# Reading a minibinder interface on a Porphyromonas DUF3226 protein

The starting design is a 94-residue minibinder that rests two helices against a DUF3226 domain-containing protein from Porphyromonas.

Target, possibly one domain of the protein: MKLNCANSTMRLKKALIVVEGKADKRFLEEYIAHLGYSDFFEKIHSAGGWENWSTSAPALKEAEDNGLLTALIFDADTNVSTRRSQLQSKLNEFGSKARIFLIPNDKNSGCLEDLLEHLVPRAYQPIIKCWDNFIEALRELKRASEVPLVPPYNIPSPKTKFYSYASLLLEKREEGKDVAKEESRRYKDVKHWDLNAPYLDPLKKFIDGLI

Starting design: GDDLDELLSLLSPDADENEREFVRGFIAFLKANPKASEIFYSLLENVDDDGRFTEPPPPDDDDDIGATVFVPFLFLLSLLGYRSDALRSFRSRR

Co-folded model of the target and the binder:
């Protein structure tokens, strides 16, 4: 049998992170790389959404059986305490010791987009304000109308806000659309995303505890 | 106005539902706000033949409606910029 201990980066793997979806996966890949921690983590596992996350149990157990720490990094959604209890209950069912962090900051309700709001550098905050004014104008129009609007529309979600923000900051037209999308967004570009923002301190401490 | 609905047809056939929802909302906003429509068409005059936008200074005294149009307009260009022929065709009908 051949042992390849010269591949020390594989021996340095300390943890597996499971996230709710592809947007969370992309953000954490970029953030962990920004911290210089990429070699300590297995490829981040996307659960494919809240409703199907229990299908991630084999990945958690395999990692734990191989001596890795495991973590869930999921949205807090509408109630931090409720979501934490739900995840903990399922982890107990699985027999998993995964640690839990709830986006945005393990304390407040919300999702990835609430965290991203705090990462917009001061110089680019006017872009976000203009977009928020547009959204508020749409809400006002919809609320004030006695006749169905034409064309009918829904209010764009916060995902669209950050897609527009990322799109506007790209220098090359032909390449920019794909990397503005949440699955491939370049969060490590600190000119556009302040990955050193104090708002990230709870997440950083959580990640630090996994290496 | 009546040409605003054509913005939807200028999107790539591959455009996802979030992109289409944005365009529907922007069309509705422009139709409901004649001043916003005027600003929108004025901004289109600054788009070159390759679909690139030369950035004019923000309107100083159109504080609410000008600022409200500007970022969605730039996002629209981004969605259409990879289809410069489509934007050029729409501008010529104006």
């Amino acid at each position: 049998m051949k042992l390849n201990c010269a591949n020390s980066t594989m021996r340095l793997k300390k943890a597996l992170i499971v996230v709710e979806g592809k947007a969370d996966k992309r953000f954490l890949e970029e953030y962990i790389a920004h911290l210089g921690y990429s070699d300590f983590f297995e490829k981040i596992h996307s659960a494919g959404g809240w409703e199907n996350w229990s299908t991630s149990a084999p990945a958690l157990k395999e990692a734990e059986d191989n001596g890795l720490l495991t973590a869930l990094i999921f949205d807090a959604d509408t109630n931090v305490s409720t979501r934490r209890s739900q995840l903990q209950s399922k982890l107990n069912e699985f027999g998993s010791k995964a640690r839990i962090f709830l986006i945005p900051n393990d304390k407040n309700s919300g999702c990835l987009e609430d965290l991203l709001e705090h990462l917009v550098p001061r110089a680019y905050q006017p872009i976000i304000k203009c977009w928020d004014n547009f959204i508020e104008a749409l809400r006002e129009l919809k609320r004030a109308s006695e006749v169905p609007l034409v064309p009918p529309y829904n209010i764009p979600s916060p995902k669209t806000k950050f897609y527009s923000y990322a799109s506007l900051l790209l220098e090359k037209r032909e390449e920019g659309k794909d990397v503005a999308k949440e699955e491939s967004r370049r969060y490590k570009d600190v000119k556009h995303w302040d990955l050193n923002a104090p708002y990230l301190d709870p997440l950083k401490k959580f990640i630090d505890g996994l290496i | 106005g009546d040409d605003l609905d054509e913005l939807l047809s200028l999107l790539s056939p591959d455009a996802d539902e979030n992109e289409r929802e944005f365009v529907r909302g922007f069309i509705a906003f422009l139709k409901a706000n004649p001043k916003a429509s005027e600003i929108f068409y004025s901004l289109l005059e600054n788009v070159d033949d390759d679909g690139r936008f030369t950035e004019p200074p923000p309107p100083d005294d159109d504080d609410d409606i000008g600022a409200t149009v500007f970022v969605p307009f730039l996002f629209l260009l981004s969605l259409l910029g990879y289809r410069s022929d489509a934007l050029r065709s729409f501008r010529s009908r104006r």

Binder helix 2 lies across the target's Trp131, Phe134 and Leu141 and along its loop at Pro151 to Asn154. Helix 4 shares that aromatic patch and extends to Tyr163 and Leu168. Below, residues numbered up to 94 are the binder's, and higher numbers are the target's.

All structures are computer models, and all binding effects are predicted from them, not measured. Each mutant is built on the best design so far and compared with it.

## Mutant 1

Problem: Ala28 rests on the target's Tyr153, and Ala32 on Leu141. What does p.Ala28Gln + p.Ala32Val do?

Solution: The mutant ranks far lower. Both contacts persist and Gln28 adds Leu149, but Ile27 loses Pro151. The extra bulk may nudge helix 2 away from the loop.

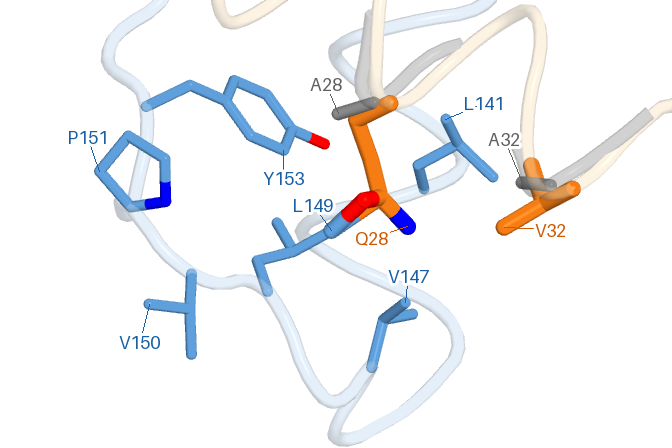
p.Ala28Gln + p.Ala32Val near Leu141 and Tyr153, with old side chains gray, new ones orange and target residues blue. Throughout, dashed lines are the polar contacts of just the one model drawn; the text follows the consensus of the predictions, so the two can differ.

## Mutant 2

Problem: Asp5 grazes Pro151, while Gly25 only brushes Phe134, Leu138 and Tyr153. How does p.Asp5Thr + p.Gly25Ser fare?

Solution: It is a better predicted binder, and both mutations are carried forward. Thr5 remains peripheral, but Ser25 nestles against Leu138, Tyr153 and Pro156. Serine plausibly fills a small gap left by glycine, though this pair alone cannot assign the credit.

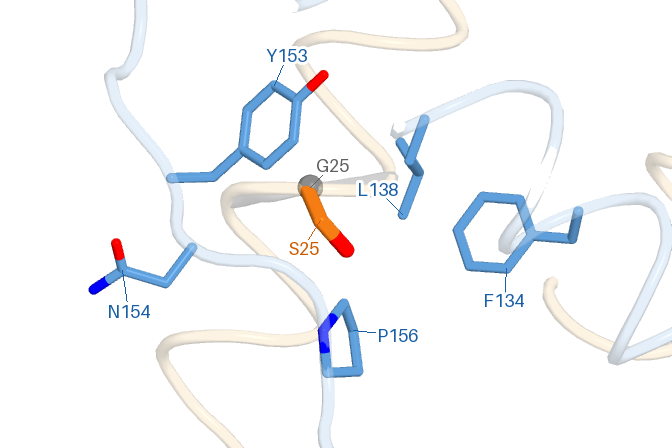
p.Gly25Ser among Leu138, Tyr153 and Pro156.

## Mutant 3

Problem: Asn18 skims Thr160, and Tyr82 skims Gly176 and Lys177. Glu21 lies against Tyr153 and Asn154, hydrogen-bonding to the latter's backbone. What follows from p.Asn18Gln + p.Glu21Arg + p.Tyr82Phe?

Solution: The ranking drops sharply. Gln18 meets Lys159 and Phe82 meets Arg173, but Arg21 keeps only its packing on Asn154. Val71 loses Ile127 and Leu168, Phe75 loses Thr160, and the binder's Arg52 approaches the like-charged Arg173. The lost hydrogen bond, looser packing and repulsion could all contribute.

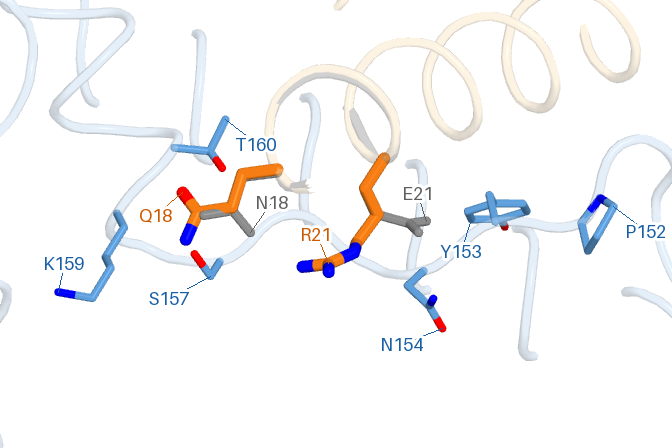
p.Asn18Gln and p.Glu21Arg near Asn154, Lys159 and Thr160.

## Mutant 4

Problem: Ser25 sits against Leu138, Tyr153 and Pro156, Ala67 grazes Cys130, and Thr68 touches Phe134. Where does p.Ser25Gln + p.Ala67Gln + p.Thr68Ser rank?

Solution: Far lower, with no reliable model of the complex. Glutamine may be too long for the space at position 25, but the three mutations cannot be separated.

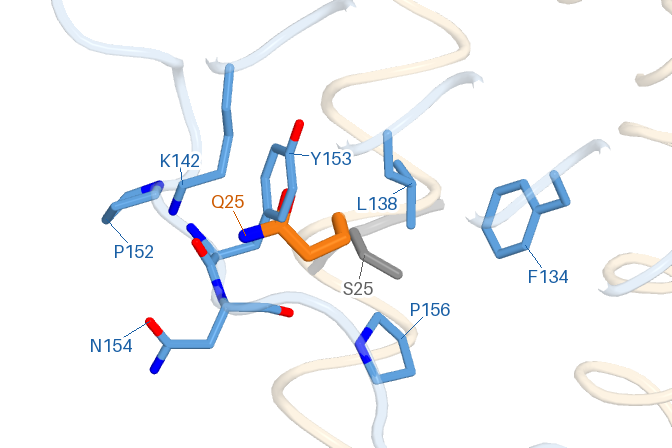
p.Ser25Gln laid onto the earlier design's pose, near Leu138, Tyr153 and Pro156.

## Mutant 5

Problem: Phe29 covers Phe134 and Ala137, Leu79 leans on Tyr163, and Tyr82 lightly touches Gly176 and Lys177. What comes of p.Phe29Val + p.Leu79Phe + p.Tyr82Trp?

Solution: This is a much poorer predicted binder, and its placement is uncertain. Valine has less reach than phenylalanine and favors helices less, while the larger residues at 79 and 82 might crowd the target.

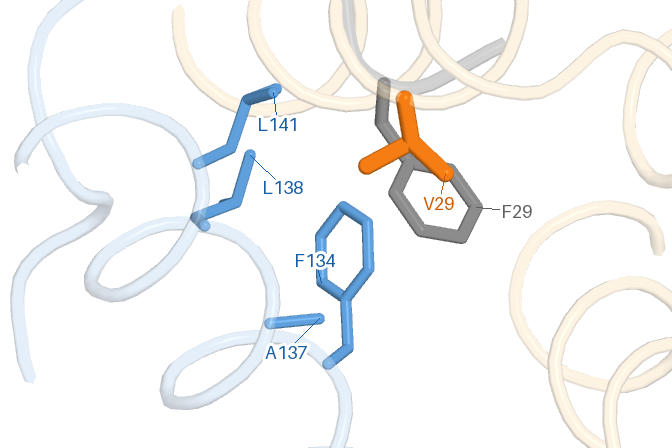
p.Phe29Val beside Phe134 and Ala137.

## Mutant 6

Problem: Thr68 contacts Phe134, and Phe75 is surrounded by Trp131, Thr160, Tyr163, Ser164 and Ser167. What is the effect of p.Thr68Val + p.Phe75Ile?

Solution: The mutant ranks much lower and has no dependable pose. Valine resembles threonine in shape, so suspicion falls on Ile75, which is hydrophobic but probably cannot fill the space of a flat ring.

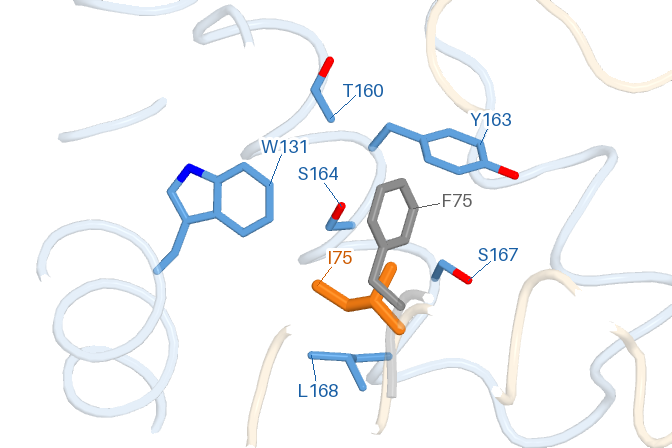
p.Phe75Ile among Trp131, Thr160, Tyr163 and Ser167.

## Mutant 7

Problem: Thr5 brushes Pro151, and Asn18 brushes Thr160. How does p.Thr5Asp + p.Asn18Ala compare?

Solution: It ranks about the same and is not kept. Asp5 has no stable target contact, and Ala18 still grazes Thr160. Since restoring Asp5 appears to cost little, Ser25 probably explains the gain in mutant 2.

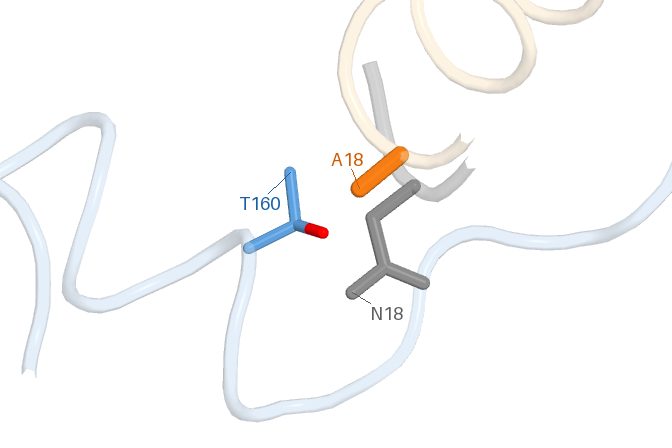
p.Asn18Ala next to Thr160.

## Mutant 8

Problem: In the starting model, Phe26 touches Phe134, and Val71 fits against Ile127, Cys130 and Leu168. What happens with p.Phe26Trp + p.Val71Leu?

Solution: The ranking falls steeply, and no convincing complex emerges. Both residues stay hydrophobic but grow, so either might overfill the space between the proteins.

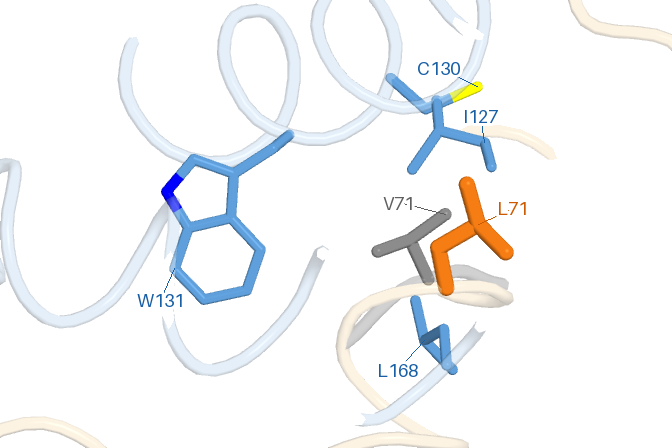
p.Val71Leu near Ile127, Cys130 and Leu168.

## Mutant 9

Problem: Glu21 hydrogen-bonds to the Asn154 backbone, Phe29 lies on Phe134 and Ala137, and Lys31 skims Val150. What does p.Glu21Thr + p.Phe29Asp + p.Lys31Pro bring?

Solution: A far poorer predicted binder results, without a trustworthy pose. Asp29 would put a charge on a nonpolar patch, and proline, lacking a backbone amide hydrogen, could disrupt helix 2.

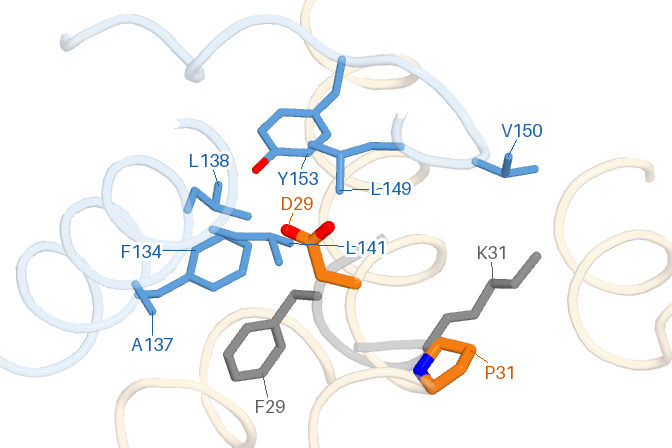
p.Phe29Asp + p.Lys31Pro laid onto the earlier design's pose, near Phe134, Ala137 and Val150.

## Mutant 10

Problem: Arg24 rests on Pro151, Phe29 on Phe134 and Ala137, and Thr68 on Phe134. How does p.Arg24Gln + p.Phe29Leu + p.Thr68Gln perform?

Solution: The ranking is essentially unchanged, so the best design so far stays. Gln24 only grazes Tyr153, Leu29 keeps Phe134, Gln68 reaches Asn133 and Ala137, and Val71 gains Trp131. Gains may offset losses, and position 29 apparently does not require a ring in this setting.

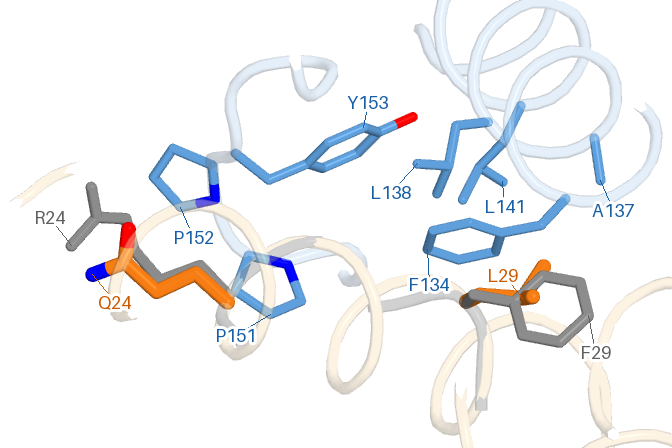
p.Arg24Gln and p.Phe29Leu near Phe134, Pro151 and Tyr153.

## Mutant 11

Problem: Phe75 occupies the pocket between Trp131 and Tyr163, and Leu79 also touches Tyr163. Where does p.Phe75Gln + p.Leu79Tyr land?

Solution: It ranks far lower, and the model cannot place it with confidence. Polar glutamine likely substitutes poorly for a buried ring, although Tyr79 may share the blame.

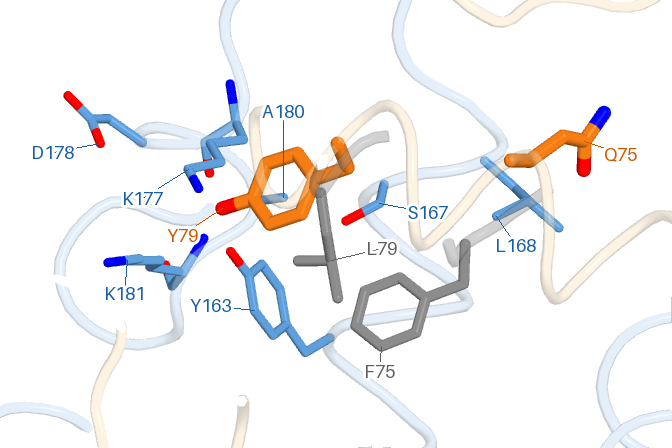
p.Phe75Gln + p.Leu79Tyr laid onto the earlier design's pose, near Tyr163, Ser167 and Leu168.

## Mutant 12

Problem: Asn18 lightly touches Thr160, and Val71 contacts Ile127, Cys130 and Leu168. What is the result of p.Asn18His + p.Val71Glu?

Solution: The mutant is a poorer predicted binder. His18 merely skims Ser157 and Thr160. Glu71 packs against Ile127, Trp131 and Leu168, and hydrogen-bonds to Ser164 and the Trp131 backbone. Those bonds probably do not repay the cost of taking a charge out of water.

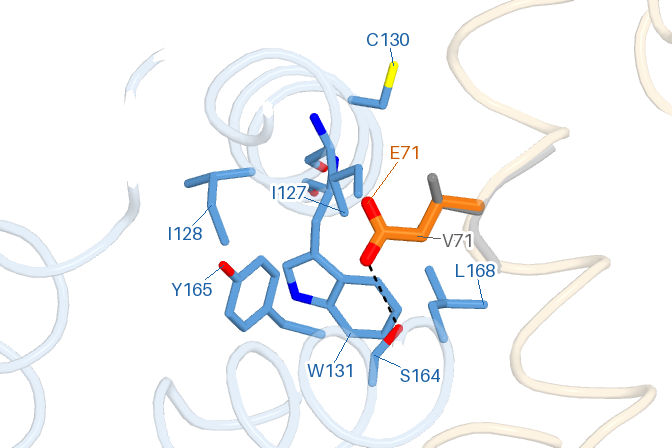
p.Val71Glu among Ile127, Trp131, Ser164 and Leu168.

## Mutant 13

Problem: Glu21 touches Tyr153 and bonds to the Asn154 backbone, while Pro72 sits on Trp131 and Phe134. What does p.Glu21Gln + p.Pro72Ile do?

Solution: It ranks much lower. Gln21 still touches Asn154 but loses Tyr153 and the hydrogen bond, while Ser25 gains a bond to the Asn154 backbone. Ile72 keeps both aromatic partners, and Val71 loses Ile127. These modest shifts do not clearly explain so large a drop.

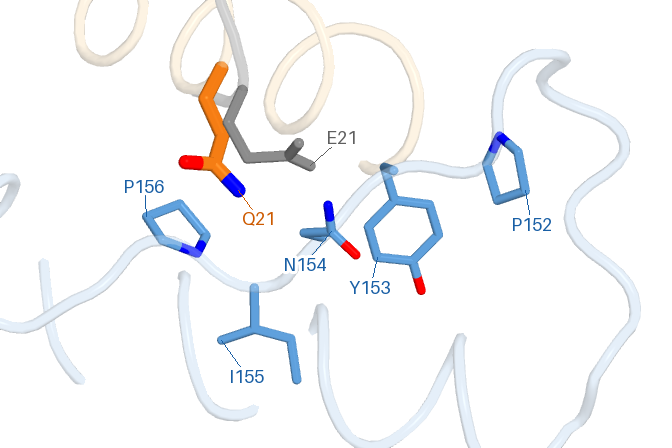
p.Glu21Gln beside Tyr153 and Asn154.

## Mutant 14

Problem: Glu21 meets Tyr153 and Asn154, Ala67 brushes Cys130, and Pro72 meets Trp131 and Phe134. How does p.Glu21Asn + p.Ala67Gln + p.Pro72Leu fare?

Solution: This mutant ranks higher, and all three mutations are carried forward. Asn21 retains the hydrogen bond to the Asn154 backbone, Gln67 only grazes Cys130, and Leu72 lies on Trp131 and Phe134. Elsewhere, Arg24 bonds to the Pro152 backbone, Thr68 gains Cys130 and Tyr82 gains Glu174, while Val71 loses Ile127 and Leu168.

Asparagine's short amide may suit the loop, and leucine may suit helix 4 better than proline or isoleucine. Neither mutation is tested alone.

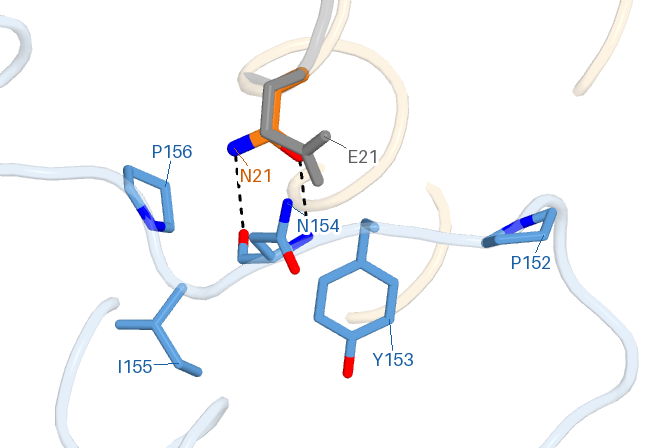
p.Glu21Asn beside Tyr153 and Asn154.

## Mutant 15

Problem: Phe29 lies on Phe134 and Ala137, Lys31 grazes Val150, and Phe75 sits between Trp131 and Tyr163. What follows from p.Phe29Asp + p.Lys31Arg + p.Phe75Gln?

Solution: Predicted binding is far poorer, and the pose is unresolved. Lysine to arginine is a mild exchange, so replacing two packed rings with polar groups is the likelier cause.

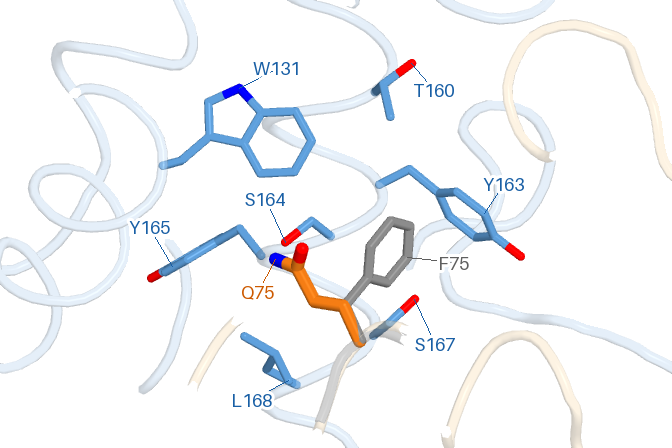
p.Phe75Gln laid onto the earlier design's pose, among Trp131, Tyr163 and Ser167.

## Mutant 16

Problem: Ile27 now has no steady partner on the target, Ala28 touches Tyr153, and Phe29 touches Phe134 and Ala137. How does p.Ile27Gln + p.Ala28Lys + p.Phe29Tyr compare?

Solution: It ranks lower. Gln27 stays clear of the target, Lys28 and Tyr29 keep the old partners, and Ser25 gains a bond to the Asn154 backbone. However, Arg24 loses Pro151 and Pro152, and Tyr82 loses Glu174. As in mutant 1, a longer residue at 28 may disturb the fit along the loop.

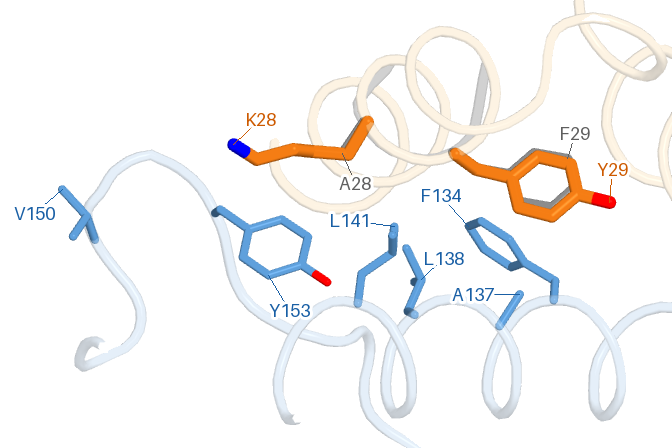
p.Ala28Lys + p.Phe29Tyr near Phe134, Ala137 and Tyr153.

## Mutant 17

Problem: Asn21 bonds to the Asn154 backbone, Ala28 rests on Tyr153, and Phe75 lies between Trp131 and Tyr163. What comes of p.Asn21Val + p.Ala28Arg + p.Phe75Arg?

Solution: The mutant falls far down the ranking, with no credible bound arrangement. Valine's side chain cannot hydrogen-bond, Arg28 adds bulk, and Arg75 would bury a charge. Any of these could be responsible.

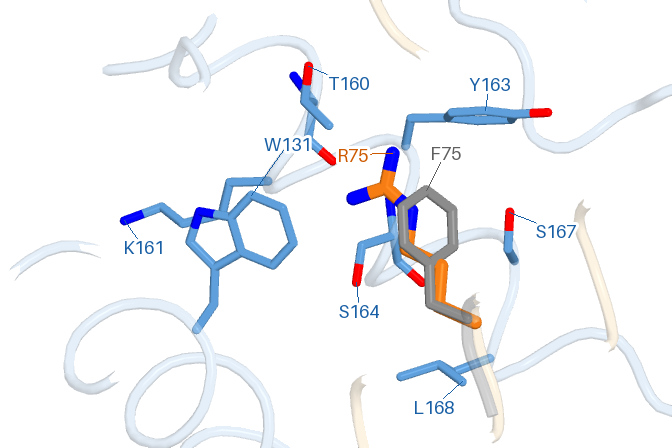
p.Phe75Arg laid onto the earlier design's pose, among Trp131, Thr160 and Tyr163.

## Mutant 18

Problem: Asn18 skims Thr160, and Leu74 leans on Leu168. What is the effect of p.Asn18Asp + p.Leu74Asn?

Solution: It ranks about level and is not adopted. Both positions keep their partners. Glu19 gains Lys177 and Arg52 gains Arg173, while Tyr82 loses Glu174. Position 74 may be exposed enough to accept a polar residue.

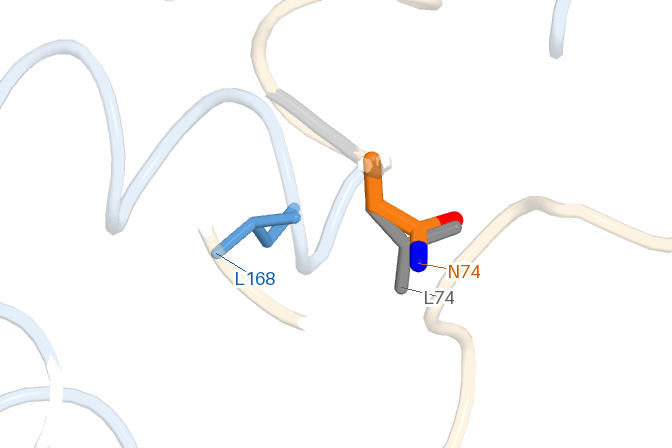
p.Leu74Asn next to Leu168.

## What the target wants from a binder

The best design overall is mutant 14, which carries p.Asp5Thr + p.Glu21Asn + p.Gly25Ser + p.Ala67Gln + p.Pro72Leu. It is a better predicted binder than the starting design, with a confidently modelled interface.

Final design: GDDLTELLSLLSPDADENERNFVRSFIAFLKANPKASEIFYSLLENVDDDGRFTEPPPPDDDDDIGQTVFVLFLFLLSLLGYRSDALRSFRSRR

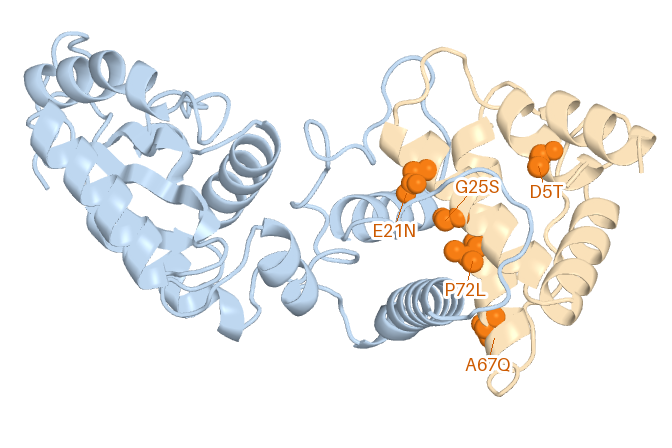
The final complex, with the target pale blue, the binder pale orange and side chains that differ from the start as orange spheres.

The predictions favor a closely fitted hydrophobic center. Binder Phe22 and Leu72 cover the target's Trp131 and Phe134, while Phe75 fills the pocket beside Tyr163, supported by Leu79. Every mutant replacing Phe75 ranks far lower, though each has other mutations too. Position 29 suits phenylalanine or leucine, and position 71 suits compact valine.

Along the target's loop, the models favor small residues at 25 and 28, namely serine and alanine, and a hydrogen bond from position 21 to the Asn154 backbone, as asparagine provides. Polar contacts complete the modelled rim: Arg24 bonds to the Pro152 backbone, Asp16 and Glu19 form salt bridges with Lys181, Glu19 bonds to Tyr163, Ser78 to Arg173, and Tyr82 to the Glu174 backbone. Positions 5, 18 and 74 appear more forgiving.

The predictions argue against charges at 29, 71 or 75, long side chains at 25 or 28, and proline within helix 2. Because the mutations come in groups, these preferences remain inferences.